# Tuning a nanobody against a winged helix-turn-helix protein

The target is a winged helix-turn-helix domain-containing protein from Lachnospiraceae. Its site spans helices, loops and a strand, with hydrophobic side chains among polar and charged groups.

Target sequence, possibly a single domain: MPVHLASQFFTLLYLFQHLSWVLSQSAIYEAVWKEPGDKCGSAVVNVVSQIRRKIGDEYIETVVGSGYRFAG

Starting nanobody: QVQLVESGGGLVQAGGSLRLSCGASGTIFIIIYMGWYRQASGKQRELVASIFIGGNTRYADSVKGRFTISRDNAKNTVYLQMNSLKPEDTAVYYCKAILFEDYDIYAYWGQGTQVTVSS

Modelled complex:
């Protein structure tokens, strides 16, 4: 599996596993990239944007200042 | 690549039951999400029920206790059991799937199946 696409798949799965929980960018980064969350940079923002383009905007909610949750 | 085919719609009297099916066929894929949506004449499409890869389910308030979503992994099929049907449940019902296919994420819609509930 291409590394770029694996990040999208596992990010989506992580959100599904924690329905209705607001997950921070660093928490998502640690769970998916398996690296310290302070190394996140824009990685999670970019992956979420890519997922939204593929499945629609209604499934991942941005909670400003906090992170993301699955809303579908 | 992947096709979703809904079936099981039809005309039924109020208080009756129907079971909708959404079969996914095609090349090798993993189903991440399946959802049933409905659109009544002149209204916006709305989510009715959904089931996630881990088995968790969610329902619209208007159908809780009456509708049940389930899946049969062996057949790549998701069902919507609709009990205690009301005239306001009349709509075209669509399934939507989010799949992992060929190392990428795709979303597909079925063509819809009509459900008509007479009083």
């Amino acid at each position: 599996m291409p590394v770029h696409l694996a990040s999208q798949f596992f990010t989506l799965l992580y959100l599904f596993q924690h329905l209705s929980w607001v997950l921070s960018q660093s928490a998502i980064y640690e769970a998916v990239w398996k690296e310290p969350g302070d190394k996140c940079g824009s990685a999670v923002v970019n992956v979420v944007s890519q997922i939204r383009r593929k499945i629609g905007d209604e499934y991942i909610e941005t909670v400003v200042g906090s992170g993301y949750r699955f809303a579908g | 690549q992947v096709q979703l085919v809904e079936s099981g719609g039809g005309l039924v009297q109020a208080g009756g039951s129907l079971r909708l099916s959404c079969g996914a066929s095609g090349t090798i894929f993993i189903i991440i999400y399946m959802g049933w949506y409905r659109q009544a004449s002149g209204k916006q499409r709305e989510l009715v029920a959904s089931i996630f890869i881990g088995g968790n389910t969610r329902y619209a308030d208007s159908v809780k206790g009456r509708f049940t979503i389930s899946r049969d992994n062996a057949k790549n099929t998701v069902y919507l059991q609709m009990n205690s049907l009301k005239p306001e449940d009349t709509a075209v019902y669509y399934c939507k799937a989010i799949l992992f296919e060929d190392y990428d994420i795709y979303a597909y819609w079925g063509q819809g199946t009509q459900v008509t509930v007479s009083s």

All structures here are computer models, and their binding effects are predicted rather than measured. Each candidate is compared with the parent sequence, the best design so far. Residues belong to the nanobody unless marked as the target's, and numbering is sequential along each chain, following no antibody scheme.

## Candidate 1

What verdict would you give Ile28 to Asp, Gly54 to Asn and Ile105 to Tyr?

Result: Favourable; predicted binding goes up, and this becomes the parent sequence. In CDR3, Ile105 rests against target Gln8 and Leu12. Tyrosine keeps both, hydrogen bonds to that glutamine and reaches target Lys54 and Ile55. Asp28 in CDR1 makes no lasting contact and Asn54 in CDR2 only grazes the target, so the larger ring is the likeliest contributor, though contacts also shift elsewhere.

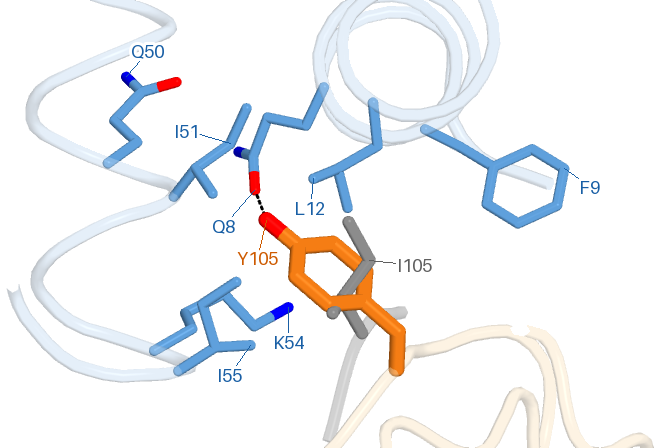
Ile105 to Tyr near target Gln8, Leu12, Lys54 and Ile55, with the old side chain gray, the new orange and the target blue. Each close-up shows one of several predicted models, with close polar atoms joined by dashes; the description keeps to bonds found in a majority of the models.

## Candidate 2

With Ile98 to Val and Ala107 to Pro, would binding suffer?

Result: Yes, predicted binding suffers badly, and the parent sequence stays. Both original CDR3 residues touch target Ile55, and Ile98 also meets target Tyr59. The variant cannot be placed reliably; valine may underfill this patch, or proline may distort the loop.

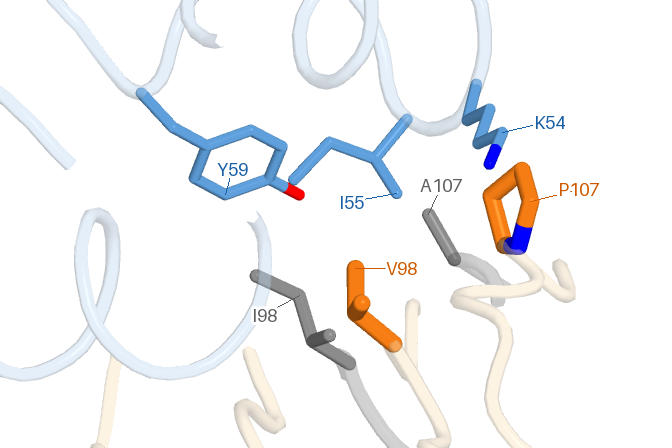
Ile98 to Val and Ala107 to Pro near target Ile55 and Tyr59.

## Candidate 3

Should you worry about Ser50 to Lys, Arg58 to Ser and Lys96 to Arg?

Result: Yes, binding is predicted to worsen greatly, so the swaps are dropped. In CDR2, Ser50 hydrogen bonds to the backbone of target Gly72, and Arg58 to that of target Leu19, Phe70 and Gly72. Lys96 in CDR3 pairs with target Glu58. No dependable complex emerges, leaving the responsible swap unclear.

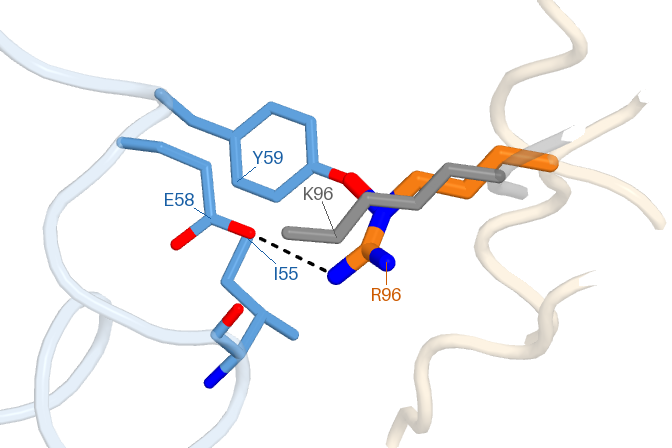
Lys96 to Arg near target Glu58 and Tyr59.

## Candidate 4

How would you judge Tyr33 to Arg, Asp104 to Ser and Tyr105 to Phe?

Result: Unfavourable; predicted binding falls steeply, and nothing is kept. Tyr33 in CDR1 lies against target Tyr59, Phe70 and Gly72, while Asp104 in CDR3 forms a salt bridge with target Lys54. The new arrangement is uncertain, but an aromatic ring, a complementary charge and the Tyr105 hydroxyl disappear together.

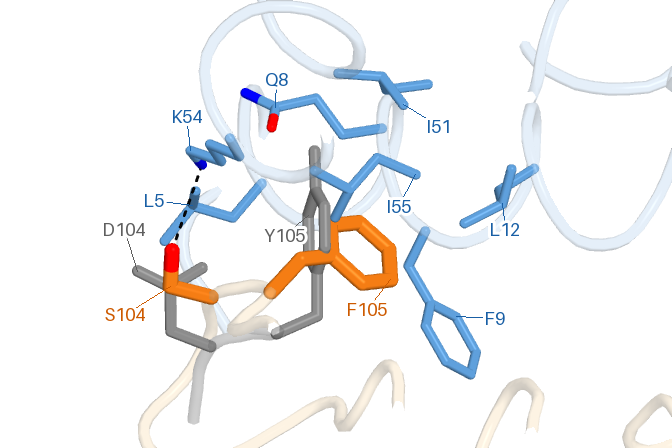
Tyr105 to Phe and Asp104 to Ser near target Gln8 and Lys54.

## Candidate 5

Would Arg58 to Met and Tyr105 to Phe hurt binding?

Result: Yes, severely in the prediction; the parent sequence stands. No trustworthy binding geometry is found. Both swaps preserve bulk but remove polar groups, suggesting that hydrogen bonds to the target backbone, target Gln8 or both matter.

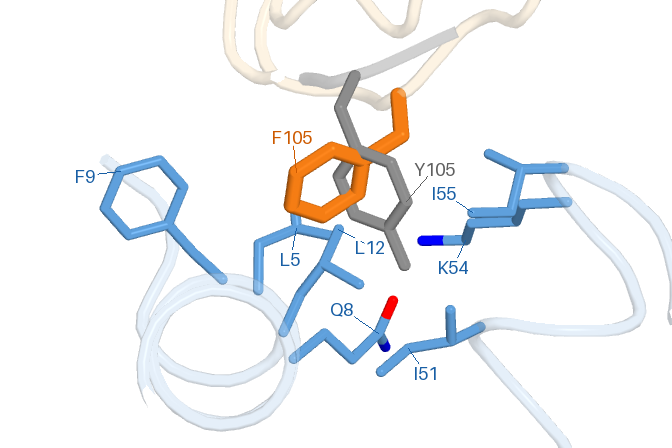
Tyr105 to Phe near target Gln8 and Leu12.

## Candidate 6

Are Phe52 to Lys, Asn56 to Ile and Asp104 to Trp cause for concern?

Result: Yes, expected binding is far weaker, and they are discarded. In CDR2, Phe52 nestles among target Phe16, Leu19 and Phe70, while Asn56 only skims that patch. Lysine plausibly suits such oily surroundings poorly, and Trp104 cannot form a salt bridge, though the model is too uncertain to confirm either explanation.

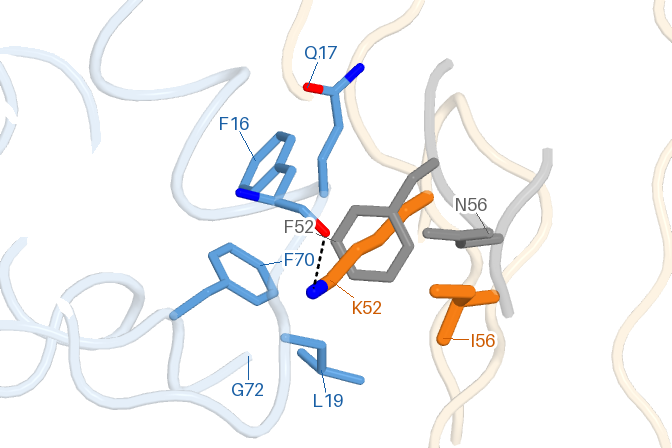
Phe52 to Lys and Asn56 to Ile near target Phe16, Leu19 and Phe70.

## Candidate 7

What is your verdict on Arg58 to His and Asp104 to Trp?

Result: Unfavourable; computed binding drops sharply, and neither swap survives. The nanobody has no convincing placement. Histidine may be too short to reach the target backbone as arginine does, and tryptophan removes the charge facing target Lys54.

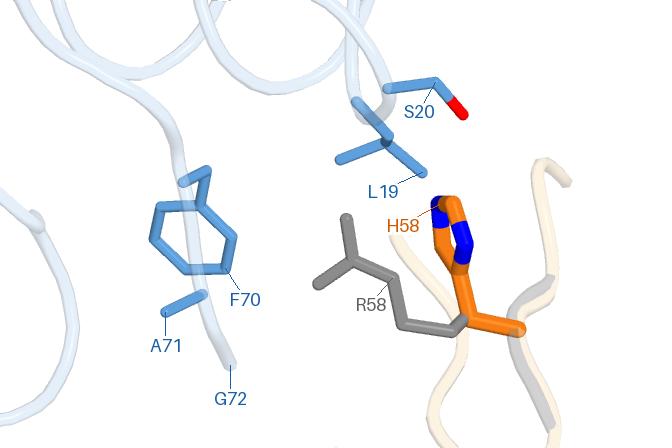
Arg58 to His, laid onto the earlier pose, near target Leu19, Phe70 and Gly72.

## Candidate 8

Would binding suffer under Tyr33 to Phe, Asn56 to Ile and Arg58 to Met?

Result: Yes, modelled binding suffers heavily, leaving the parent sequence unchanged. Each swap strips a polar group, and the resulting contacts are unresolved. Losing Arg58's hydrogen bonds to the target backbone is a plausible cause, but it is not isolated.

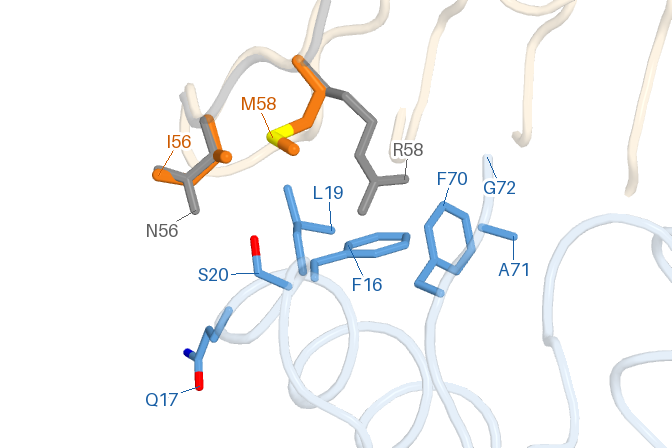
Arg58 to Met and Asn56 to Ile, laid onto the earlier pose, near target Phe16, Leu19 and Gly72.

## Candidate 9

Should Arg58 to Trp, Tyr103 to Phe and Tyr105 to Asp worry you?

Result: Yes, binding is predicted to be much worse, so none is retained. Tyr103 in CDR3 merely brushes the target's amino terminus. Without a reliable complex, suspicion falls on losing Arg58's hydrogen bonds and on placing a charge beside target Leu12 and Ile55.

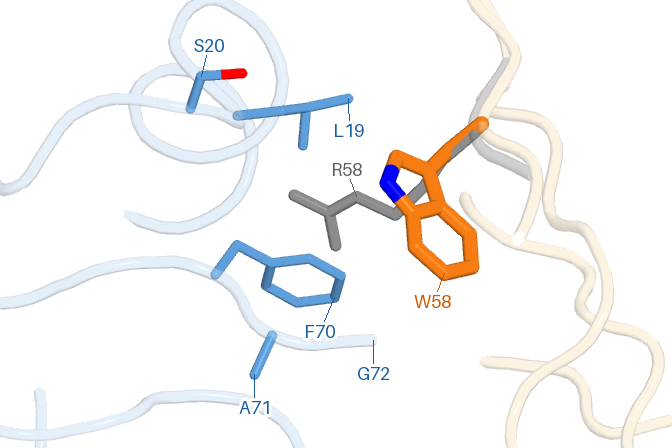
Arg58 to Trp, laid onto the earlier pose, near target Leu19, Phe70 and Gly72.

## Candidate 10

How would you rate Phe52 to Asp and Asn54 to Arg?

Result: Unfavourable; predicted binding plunges, and the parent sequence holds. Asn54 only grazes target Phe16 and Gln17, whereas Phe52 sits against target Phe16, Leu19 and Phe70. The variant's position is uncertain, but a charge probably fits this hydrophobic patch badly, as in candidate 6.

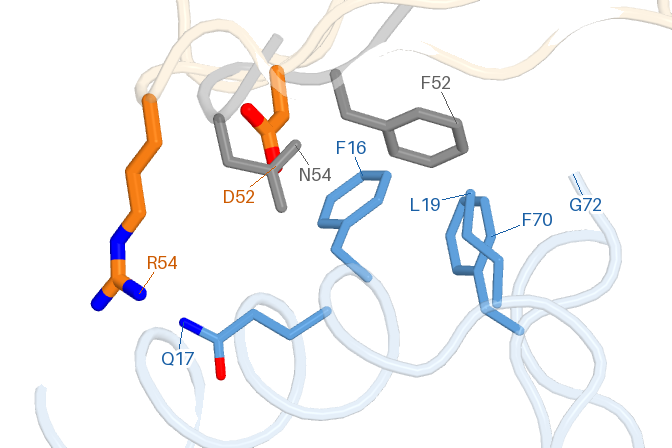
Phe52 to Asp and Asn54 to Arg near target Phe16, Gln17 and Phe70.

## Candidate 11

Would Ile98 to Val and Tyr105 to Ile weaken binding?

Result: Yes, predicted binding weakens, and both are set aside. Val98 keeps target Ile55 but loses target Tyr59. Ile105 gains target Phe9, yet gives up target Lys54, Ile55 and the Gln8 hydrogen bond. Smaller side chains seem to cover this surface less well. Val98 also appears in candidate 2, so the larger loss there may involve Pro107.

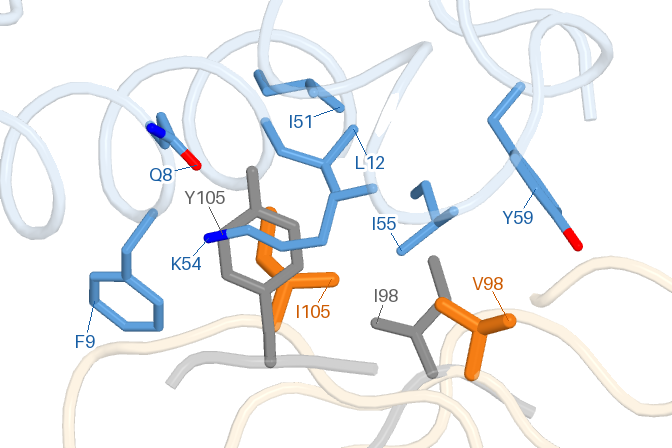
Tyr105 to Ile and Ile98 to Val near target Gln8, Ile55 and Tyr59.

## Candidate 12

Is there reason to worry about Ile32 to Leu and Tyr106 to Arg?

Result: No, they are predicted to enhance binding, and both join the parent sequence. Position 32 in CDR1 touches target Phe9 before and after, while position 106 in CDR3 has no persistent contact either way. The contacts do not explain the gain.

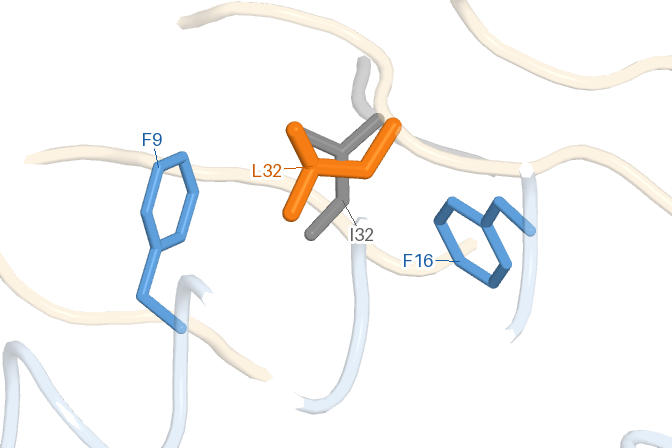
Ile32 to Leu near target Phe9 and Phe16.

## Candidate 13

What verdict fits Ile53 to Asp and Asp104 to Glu?

Result: Unfavourable; computed binding goes down, and neither is adopted. Glu104 preserves the salt bridge with target Lys54 but loses contact with target Leu5. In CDR2, Ile53 skims target Leu13 and Phe16, while aspartate brushes only the latter. Either lost packing or a charge near hydrophobic residues could be responsible.

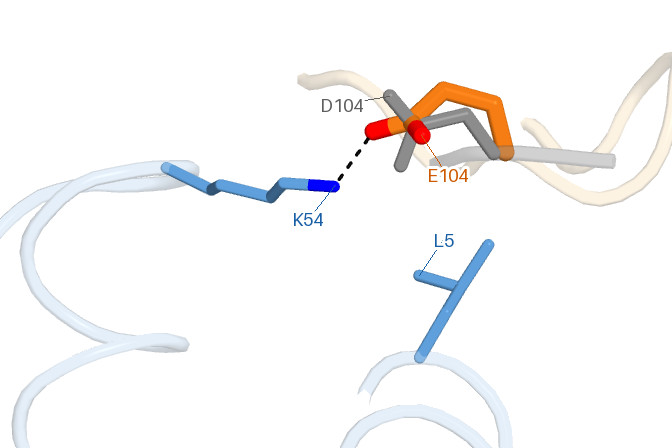
Asp104 to Glu near target Leu5 and Lys54.

## Candidate 14

With Lys96 to Arg and Ala107 to Gly, would binding suffer?

Result: No, predicted binding improves greatly, giving a new parent sequence. Arg96 retains lysine's salt bridge to target Glu58 and hydrogen bond to target Tyr59, and now also lies against that glutamate. Gly107 trades alanine's contact with target Ile55 for a backbone-to-backbone hydrogen bond with target Lys54. Ile98 also reaches target Phe70, and Tyr105 target Ile51, suggesting that CDR3 settles closer. Neither swap earns sole credit, but candidate 3 evidently does not rule out Arg96.

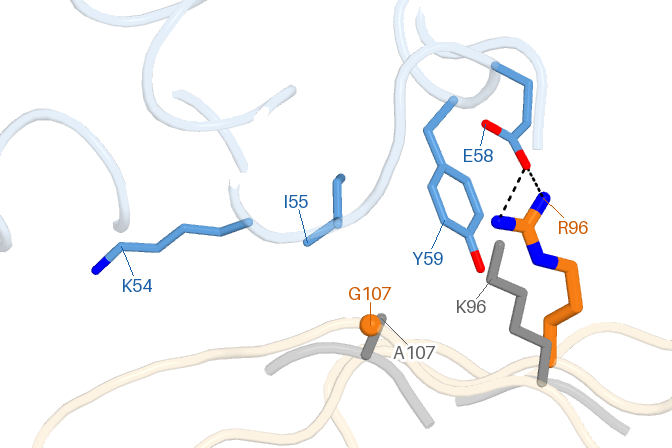
Lys96 to Arg and Ala107 to Gly near target Lys54, Glu58 and Tyr59.

## Candidate 15

Should you worry about Ser50 to Tyr, Asn54 to Gly and Gly107 to Met?

Result: Yes, binding is expected to worsen sharply; the parent sequence remains. Tyr50 touches target Gly72 and Met107 target Ile55, but both positions lose their hydrogen bonds to the target backbone. Arg58's bonds to target Leu19 and Phe70 also vanish, as does the light touch of position 54. Added bulk may prevent a close approach.

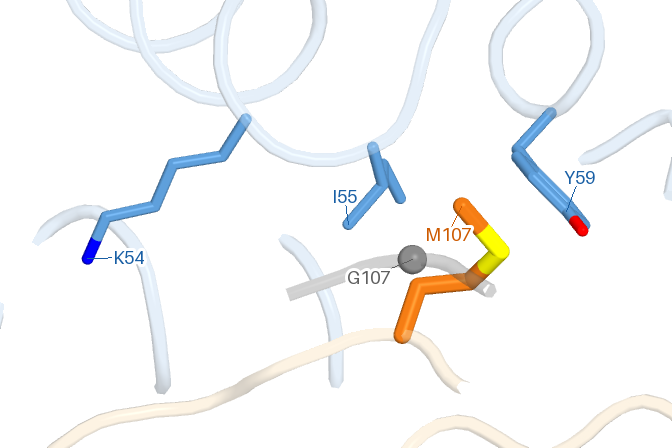
Gly107 to Met near target Lys54 and Ile55.

## Candidate 16

How would you judge Tyr33 to Met and Phe100 to Tyr?

Result: Unfavourable; modelled binding falls a long way, and both are dropped. Met33 keeps target Phe16 but loses target Tyr59, Phe70 and Gly72. Arg96's salt bridge and some Ile98 packing go too. Position 100 in CDR3 still meets target Met1 and Phe9, so losing the Tyr33 ring seems the likelier cause.

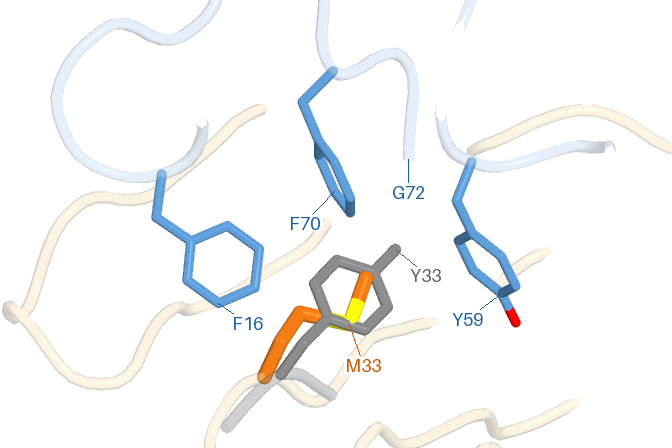
Tyr33 to Met near target Phe16, Tyr59, Phe70 and Gly72.

## Candidate 17

Would Phe52 to Leu and Asn56 to Leu hurt binding?

Result: Yes, predicted binding is far poorer, and neither carries forward. Leu52 keeps target Phe70 but leaves target Phe16 and Leu19, and both new leucines meet target Tyr59. Arg58 loses its hydrogen bond to target Leu19. The nanobody appears to shift, suggesting that hydrophobicity alone may not replace the Phe52 ring.

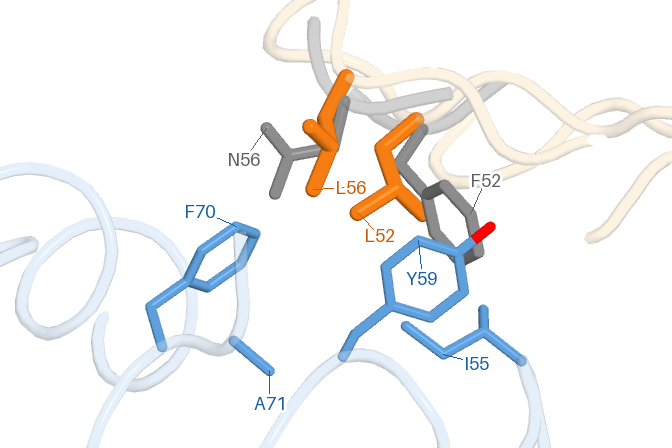
Phe52 to Leu and Asn56 to Leu, with the old binder laid onto the new pose, near target Tyr59 and Phe70.

## The resulting design

Candidate 14 is best overall, with a confidently modelled interface and far better predicted binding than the start. It carries Ile28 to Asp, Ile32 to Leu, Gly54 to Asn, Lys96 to Arg, Ile105 to Tyr, Tyr106 to Arg and Ala107 to Gly.

Final sequence: QVQLVESGGGLVQAGGSLRLSCGASGTDFIILYMGWYRQASGKQRELVASIFINGNTRYADSVKGRFTISRDNAKNTVYLQMNSLKPEDTAVYYCRAILFEDYDYRGYWGQGTQVTVSS

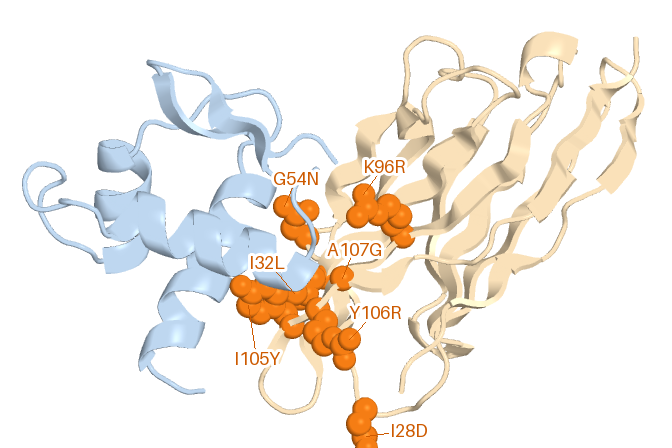
The final complex, with the target pale blue, the nanobody pale orange and side chains differing from the start as orange spheres.

## What this target wants

Because swaps come in groups, preferences at single positions are inferences. The predictions favour aromatic rings at nanobody positions 33 and 52 against target Phe16 and Phe70, isoleucine at 98 against target Ile55 and Tyr59, and tyrosine at 105 for broad packing and a hydrogen bond to target Gln8. Leu32 and Phe100 cover target Phe9.

Around this core, they favour Arg58 and a small Ser50 bonding to the target backbone, Arg96 and Asp104 pairing with target Glu58 and Lys54 respectively, and glycine at 107. They disfavour charge at 52, replacing Arg58, shrinking the core side chains, bulk at 50 or 107, and proline at 107.